Biochemist: The target is the Anaphase-promoting complex subunit 4 WD40 domain-containing protein from Mesorhizobium, possibly just one domain of it: MAAPTSSPGFHRPVRTVCWSQPANALFASGAFRIAGWSMTAPPFDGETSGALETGRAGLVLVEAVAAHPEKRLIAAGYANGRITIAQIGARDELLVRPLGSAVTALAWSGDGRHLAMGSVDGTAAIVTFPAQMFK

The starting design is an 83-residue minibinder: MRSVLIDKDAARALIKVLRRSARRNPENAEKLRSVARKLEEEMNKSPGNVKLKFKGELTIEQYGEFFIITLKLNPEKLKISSS

Modelled complex:
Amino acid sequence: MAAPTSSPGFHRPVRTVCWSQPANALFASGAFRIAGWSMTAPPFDGETSGALETGRAGLVLVEAVAAHPEKRLIAAGYANGRITIAQIGARDELLVRPLGSAVTALAWSGDGRHLAMGSVDGTAAIVTFPAQMFK
Amino acid sequence: MRSVLIDKDAARALIKVLRRSARRNPENAEKLRSVARKLEEEMNKSPGNVKLKFKGELTIEQYGEFFIITLKLNPEKLKISSS
């Protein structure tokens, strides 16, 4: 009897990815930290070099990431509803939204002044930063 | 009874998020897409900022130097207009 050997991605969580132009780096959700890789020193076969230490590893899954359009910043949304901003290459994260409904989407505005967010409970939010905060 | 003005860059970001959320949230997808469509239509007509009006569904919180505006999006209760 041939068992169904696989259901090749019939239903899978959508993994978000984003590109930081100012950092020349790729970032992804789906890990227990902000996962980022510099393309300035890309990996060779069988090795992961250029991995960026951005934010901290923890026990909560990152559900969404978004790269700031002009600064070396990544926004991260977590399964426990936390939303943070980290400077690329730094471990500290600025808390933007505390615990809540799991994050489903993040996007920076084109001018980098606003961060939009969506959550699994069907809410959406926008945060606006003062201009001097990200000079 | 509450209203807030948002600029077009904020509106575009919010539209993007609403549509991305809809793909990951089947239970709310129609609501999210309906709000995104309404917002996009009003933004395209507007010469400037877009006004959002909610009856009891808007909160504004200050966190240090920034504000978080949280909207519980219900297309039947949301009024979107340009100013």

How does it sit?

Structural biologist: All the structures and binding changes here come from computation, not measurement. The binder's first helix lies across the target's strands, with V17 against target A105, L106, A107, A116 and M117. Further along, binder R24 forms a salt bridge with target E63. The binder's fourth strand pairs with a target strand through backbone hydrogen bonds, from F67, I69 and L71 to target T128, I126 and A124. Binder F66 rests on a hydrophobic patch formed by target V96, V127, F129 and M133.

Biochemist: Does N28H weaken or strengthen the binder's grip?

Structural biologist: Neither; the predicted grip is essentially unchanged. In a binder loop, N28 touches target G122. Histidine keeps that contact and hydrogen bonds to the backbone of target D121, to no evident benefit. The starting design remains the best so far.

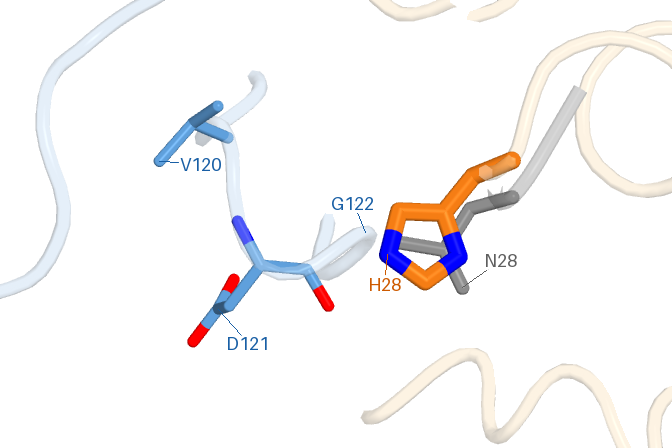
N28H beside target V120, D121 and G122, with the old side chain gray, the new one orange and target residues blue. Only one of the repeated predictions is pictured each time, with dashes for its possible hydrogen bonds; the discussion ignores those that don't recur across predictions.

Biochemist: Is binding lost with D9R/R24Y/N25H?

Structural biologist: Yes, predicted binding declines, so these are dropped. R9 turns a like-charge encounter with target D111 into a salt bridge, and H25 gains contacts around target V120. But tyrosine at 24, lying against target V14 and T104, gives up arginine's salt bridge and its hydrogen bonds to the backbone of target E63 and T104. That loss may outweigh the gains, though no replacement is isolated.

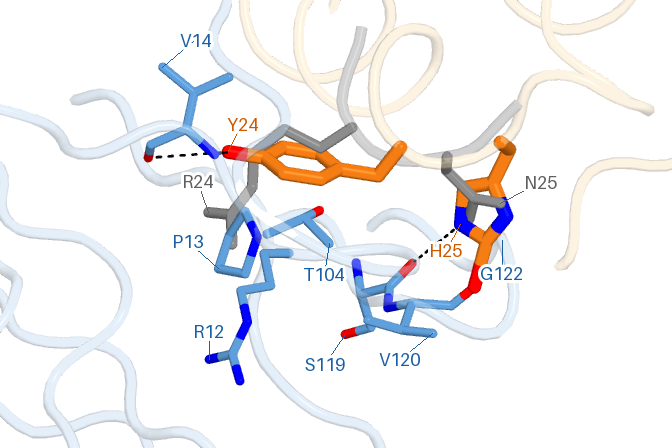
R24Y and N25H with target V14, T104, S119, V120 and G122.

Biochemist: Does A13W/F66W/L71W cost us anything?

Structural biologist: Yes, a great deal in the prediction, which no longer places the binder reliably. Originally A13 touches target S109, F66 covers the hydrophobic patch and L71 pairs with target A124. Some of this added bulk may not fit, but there are no trustworthy new contacts to show where. We keep none of it.

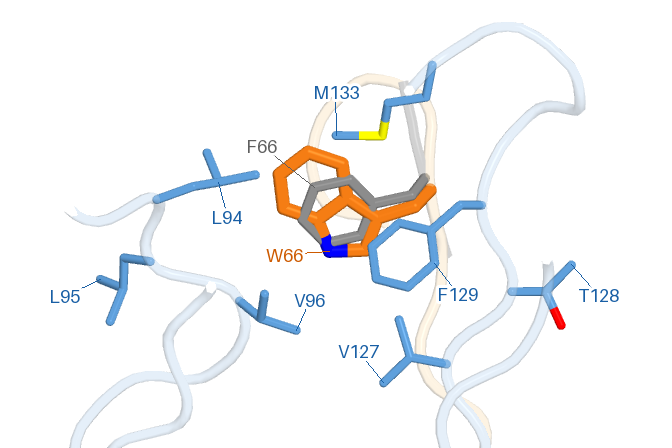
F66W with target L94, V96, V127, F129 and M133.

Biochemist: Does R20F/T70M/L71W do anything to binding at all?

Structural biologist: Yes, it is predicted to weaken it, and is set aside. Phenylalanine at helix position 20 reaches target V14, T16 and A105, but cannot make arginine's hydrogen bond to the backbone of target L106. M70 gains contact with target R97 and A125, while W71 loses the strand pairing with target A124. The new contacts perhaps fail to repay the lost hydrogen bonds.

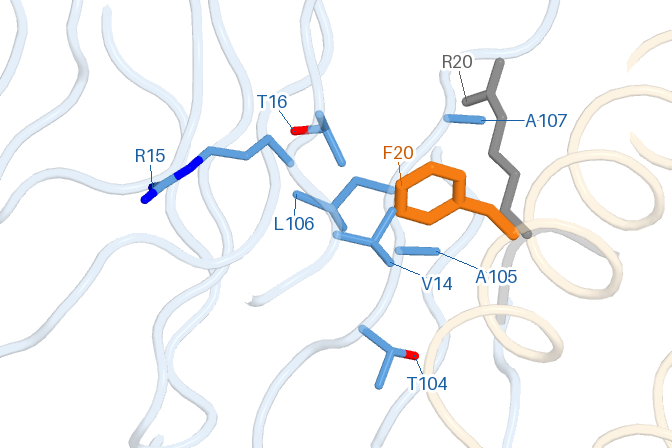
R20F with target V14, T16, A105 and L106.

Biochemist: Suppose I order Y63F. Should it bind better or worse than the best design so far?

Structural biologist: Neither, it is predicted to be about the same. Y63, in the binder's third strand, touches target P98, while phenylalanine finds no consistent partner. That contact seems dispensable, but tyrosine stays.

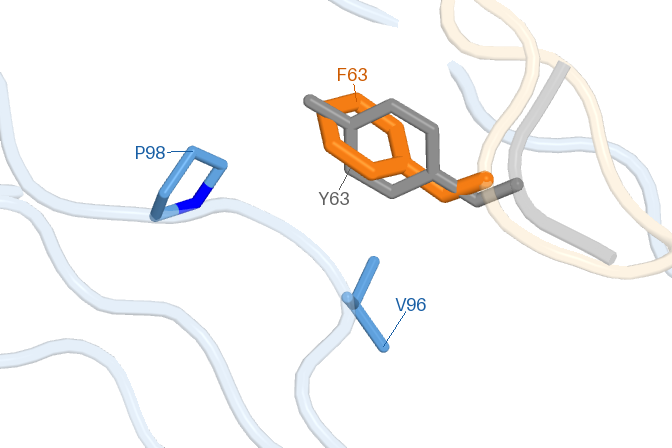
Y63F near target V96 and P98.

Biochemist: What does F66N do to affinity?

Structural biologist: Nothing meaningful; computed affinity holds steady. Asparagine leaves the hydrophobic patch and touches target P130, while binder Y63 picks up target M133. The contacts don't really explain why losing the ring costs so little. F66 is retained.

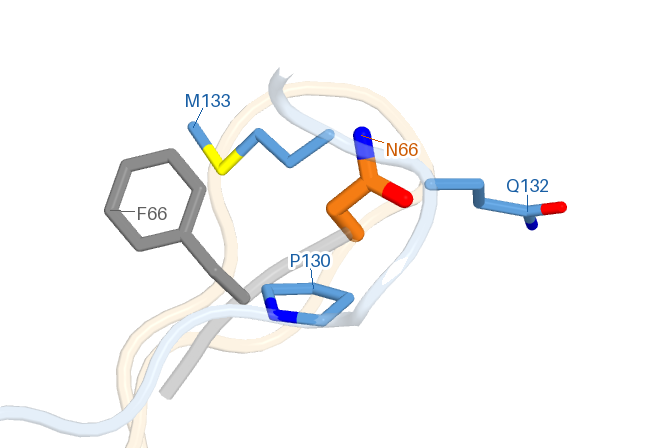
F66N near target P130, Q132 and M133, with the old binder laid onto the new pose.

Biochemist: Which way does D7E/V17I/N25H move the grip?

Structural biologist: The modelled grip weakens, so we pass over it. E7 adds a salt bridge to target R113, and I17 meets the same residues as valine. However, H25 loses the hydrogen bond to the backbone of target V120, binder S21 loses its bond to target T104, and R24 lets go of target E63. That end of the helix appears loosened, though which replacement is responsible is unclear.

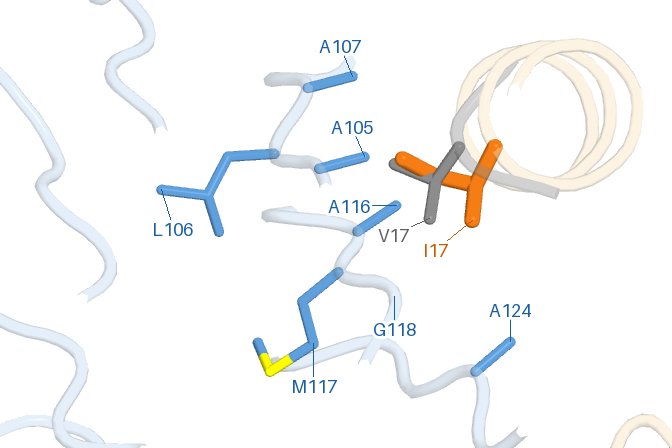
V17I among target A105, L106, A107, A116 and M117.

Biochemist: Do we lose binding with A13L/L14E/I69M?

Structural biologist: Yes, predicted binding falls sharply, with no dependable placement of the binder, and the design is discarded. L14 originally sits just within reach of target A116, A124 and A125, a nonpolar setting that could penalize glutamate's charge. Leucine at 13 might also crowd the helix. I69 pairs with target I126, and methionine's share of the effect is unknown.

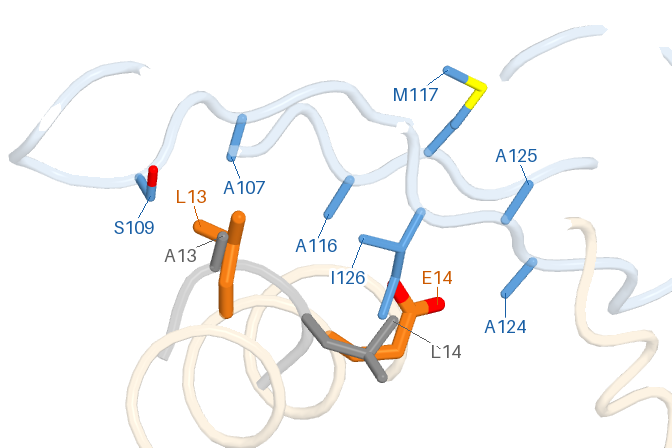
A13L and L14E with target A107, S109, A116, A124 and I126.

Biochemist: Is there any cost to F67M?

Structural biologist: No cost; predicted binding holds. The backbone hydrogen bond to target T128 drops out, and methionine only grazes target T128 and P130. This end of the strand pairing appears forgiving. We keep F67.

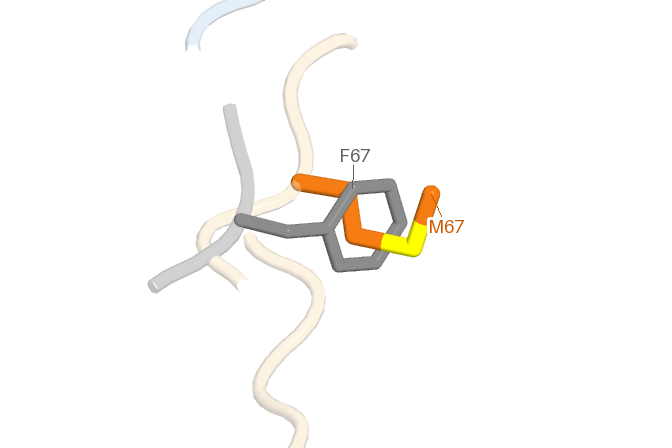
F67M, with the old binder laid onto the new pose and no target residue close enough to draw.

Biochemist: Does D9G have any effect?

Structural biologist: Not really, it is neutral in the prediction and isn't kept. Glycine removes the negative charge beside target D111, along with that contact, and merely brushes target S109. The apparent repulsion probably matters little.

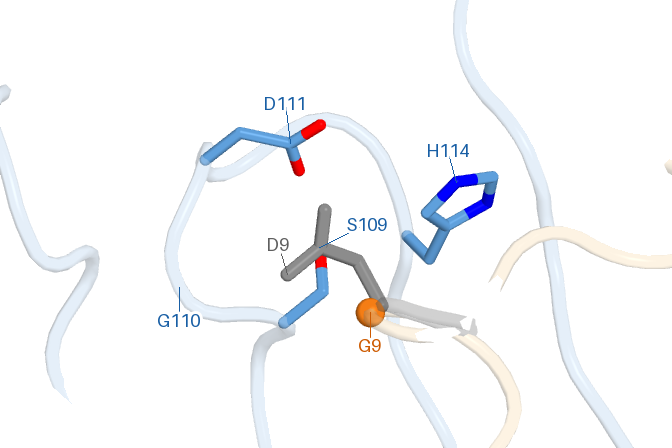
D9G near target S109, D111 and H114.

Biochemist: Would Y63I/E65R/L73I bind better or worse?

Structural biologist: About the same, by prediction. I63 trades target P98 for L94 and M133, position 65 loses touch with target P130, and I73 makes a backbone hydrogen bond to target A124 where leucine simply rested against it. These exchanges may cancel out. The starting design still stands.

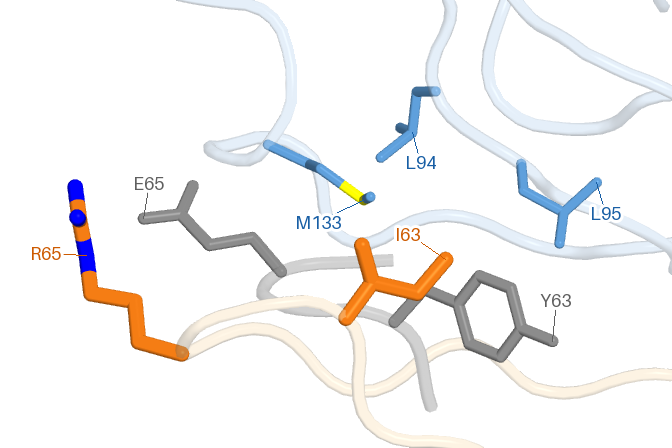
Y63I and E65R with target L94, L95 and M133, the old binder laid onto the new pose.

Biochemist: How does L32H affect affinity?

Structural biologist: It raises predicted affinity. L32, in the binder's second helix, scarcely reaches target G122. Histidine settles against it and hydrogen bonds to its backbone, which leucine's side chain cannot do. Binder N25 and N28 also gain contacts with target V120. A polar side chain seems to suit this target loop's accessible backbone. This becomes the best design so far.

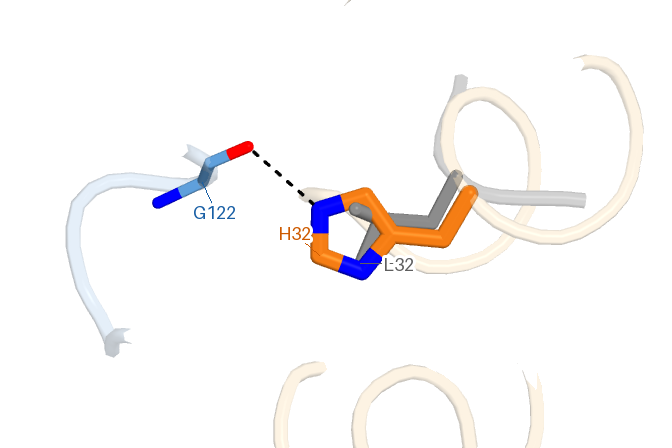
L32H beside target G122.

Biochemist: On that background, does L14V/N28T/F67Y tighten or loosen the grip?

Structural biologist: It loosens the predicted grip, so we keep L32H alone. V14 gains contact with target I126, and Y67, like phenylalanine, only skims the target. T28 loses asparagine's hydrogen bond to the backbone of target V120, binder N25 loses some contact there too, and F66 slips off target V96. A poorer hold on the loop is one plausible cause.

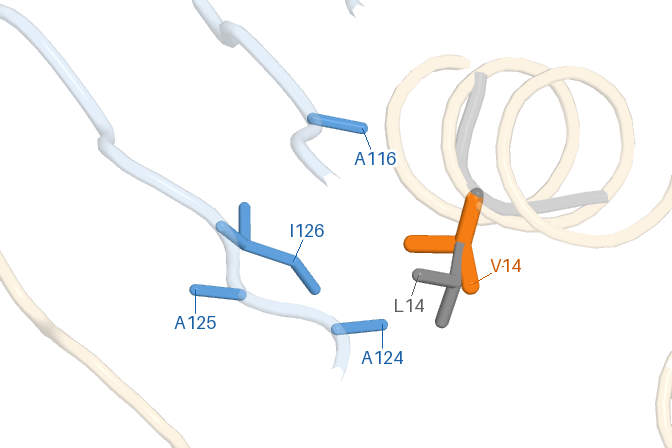
L14V with target A116, A124, A125 and I126.

Biochemist: Is binding lost with V17F?

Structural biologist: Yes, predicted binding drops steeply, and no credible pose remains. Valine nestles against target A105, L106, A107, A116 and M117. A phenyl ring probably cannot fit there without lifting the helix. As the only replacement, it accounts for the loss, and valine stays.

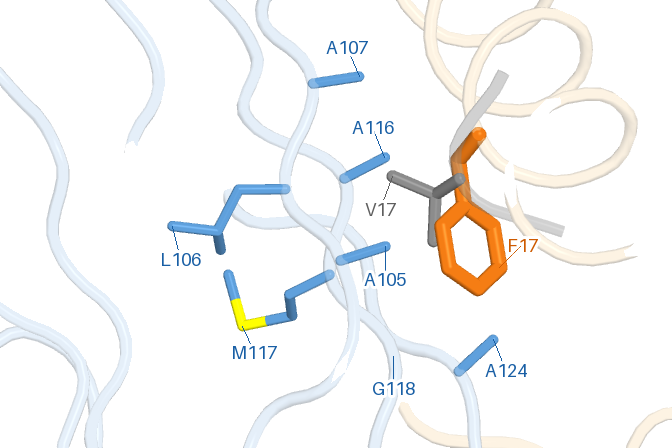
V17F among target A105, L106, A107, A116 and M117.

Biochemist: Do we pay anything for A13I/R24Q/Y63F?

Structural biologist: Yes, the predicted loss is large, and we leave it behind. Q24 touches target V14 and T104 but lacks arginine's salt bridge and backbone hydrogen bonds. I13 spreads from target S109 onto A107, W108 and A116, while binder D9 and K16 lose contacts, suggesting a displaced helix. F63 still meets target P98 and was neutral alone earlier, so suspicion falls on the helix replacements.

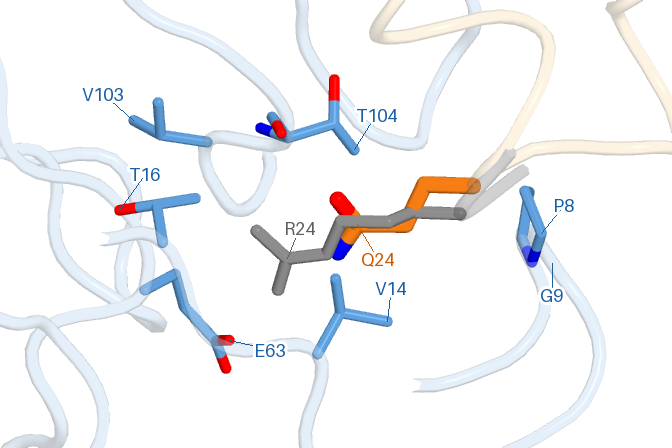
R24Q with target V14, E63, V103 and T104.

Biochemist: Does F66W/F67T/I69A change binding at all?

Structural biologist: Yes, it is predicted to strengthen it. W66 covers the same hydrophobic patch as phenylalanine, extends to target L94 and hydrogen bonds to the backbone of target V96, presumably through its indole NH. T67 restores the backbone pairing with target T128, and A69 keeps the pairing with target I126. Binder A13, L14 and R20 gain contacts, although H32 loses its hold on target G122. The smaller side chains may let the binder settle closer, but credit belongs to the set. Added to L32H, it gives the best design so far.

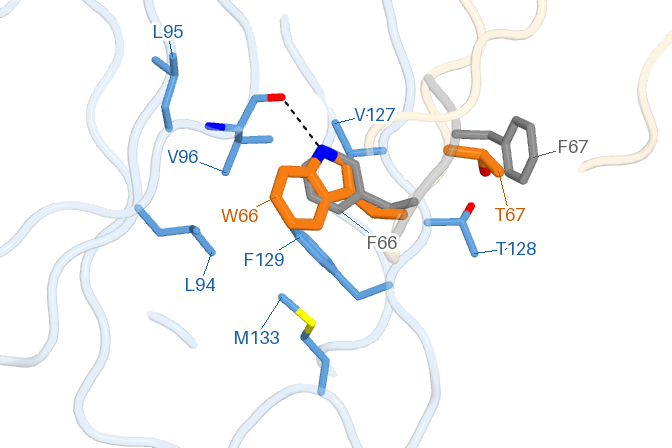
F66W and F67T with target L94, V96, V127, T128, F129 and M133.

Biochemist: Would K72W be better or worse than that?

Structural biologist: Worse; predicted binding drops. Lysine, on the pairing strand, hardly contacts target G122 and T123, whereas tryptophan lies against target R97 and A125. Binder H32 regains its hydrogen bond, but A10, A13 and R20 lose contacts. The ring may shift the binder at the first helix's expense. K72 stays.

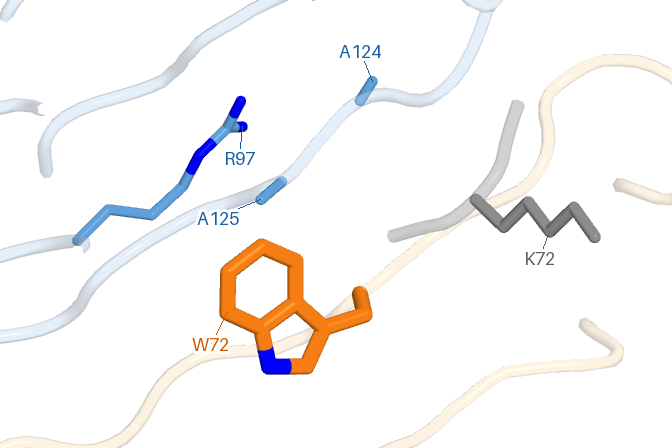
K72W with target R97, A124 and A125, the old binder laid onto the new pose.

Biochemist: What does L71A do to affinity?

Structural biologist: Expected affinity holds steady. Alanine preserves the backbone hydrogen bond to target A124, suggesting that leucine's bulk isn't needed. Gains around target S119 and G122 accompany losses at binder D7, A10 and R20. We keep leucine.

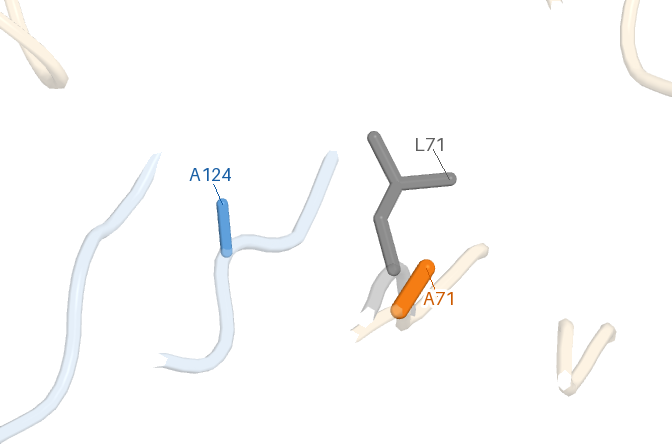
L71A beside target A124.

Biochemist: Does T67H weaken or strengthen the grip?

Structural biologist: Neither, in the prediction. Histidine keeps the backbone bond to target T128 and adds contact with that residue, while binder L73 loses its bond to target G122. With no net gain, threonine stays.

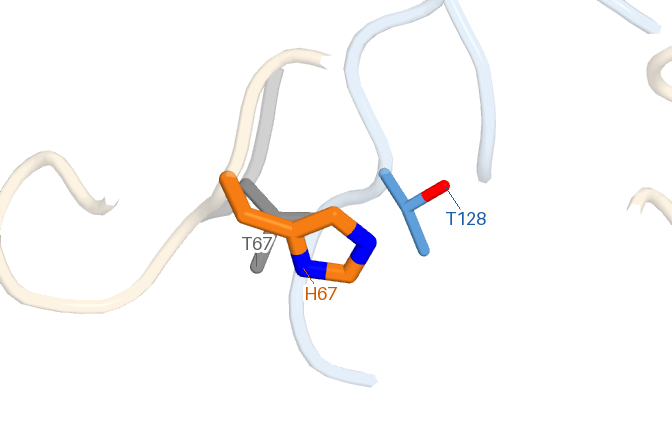
T67H beside target T128.

Biochemist: Which design is best overall?

Structural biologist: The one carrying L32H/F66W/F67T/I69A, predicted to bind far better than the start, with a confidently modelled interface: MRSVLIDKDAARALIKVLRRSARRNPENAEKHRSVARKLEEEMNKSPGNVKLKFKGELTIEQYGEWTIATLKLNPEKLKISSS

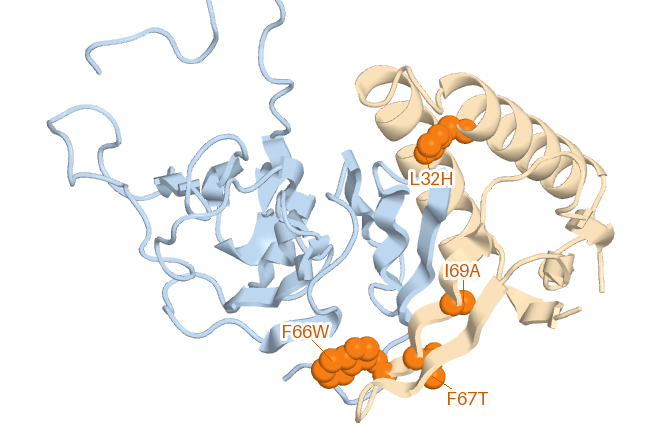
The whole final complex, target pale blue and binder pale orange, with side chains that differ from the start as orange spheres.

Biochemist: So what does this target want from a binder?

Structural biologist: The predictions favor a close-lying helix beside a paired strand. On the helix, keep valine at 17 and avoid an aromatic ring there. Alanine at 13 looks safest: every enlargement accompanied a large predicted loss, though always with other replacements. Keep 14 nonpolar, and arginines at 20 and 24 for the target's backbone and E63. Every design that lost the E63 salt bridge fared worse.

Near the target's V120 to G122 loop, they favor hydrogen-bonding side chains: asparagines at 25 and 28, and histidine at 32, although its own contact comes and goes.

Along the strand, preserve backbone pairing with target A124, I126 and T128, for which small side chains suffice. Tryptophan at 66 suits the hydrophobic patch when accompanied by T67 and A69, though asparagine there was tolerated earlier. Avoid tryptophan at 72, and probably at 71. Extra contacts alone are a poor guide; the predictions favor those that leave both helix and strand seated.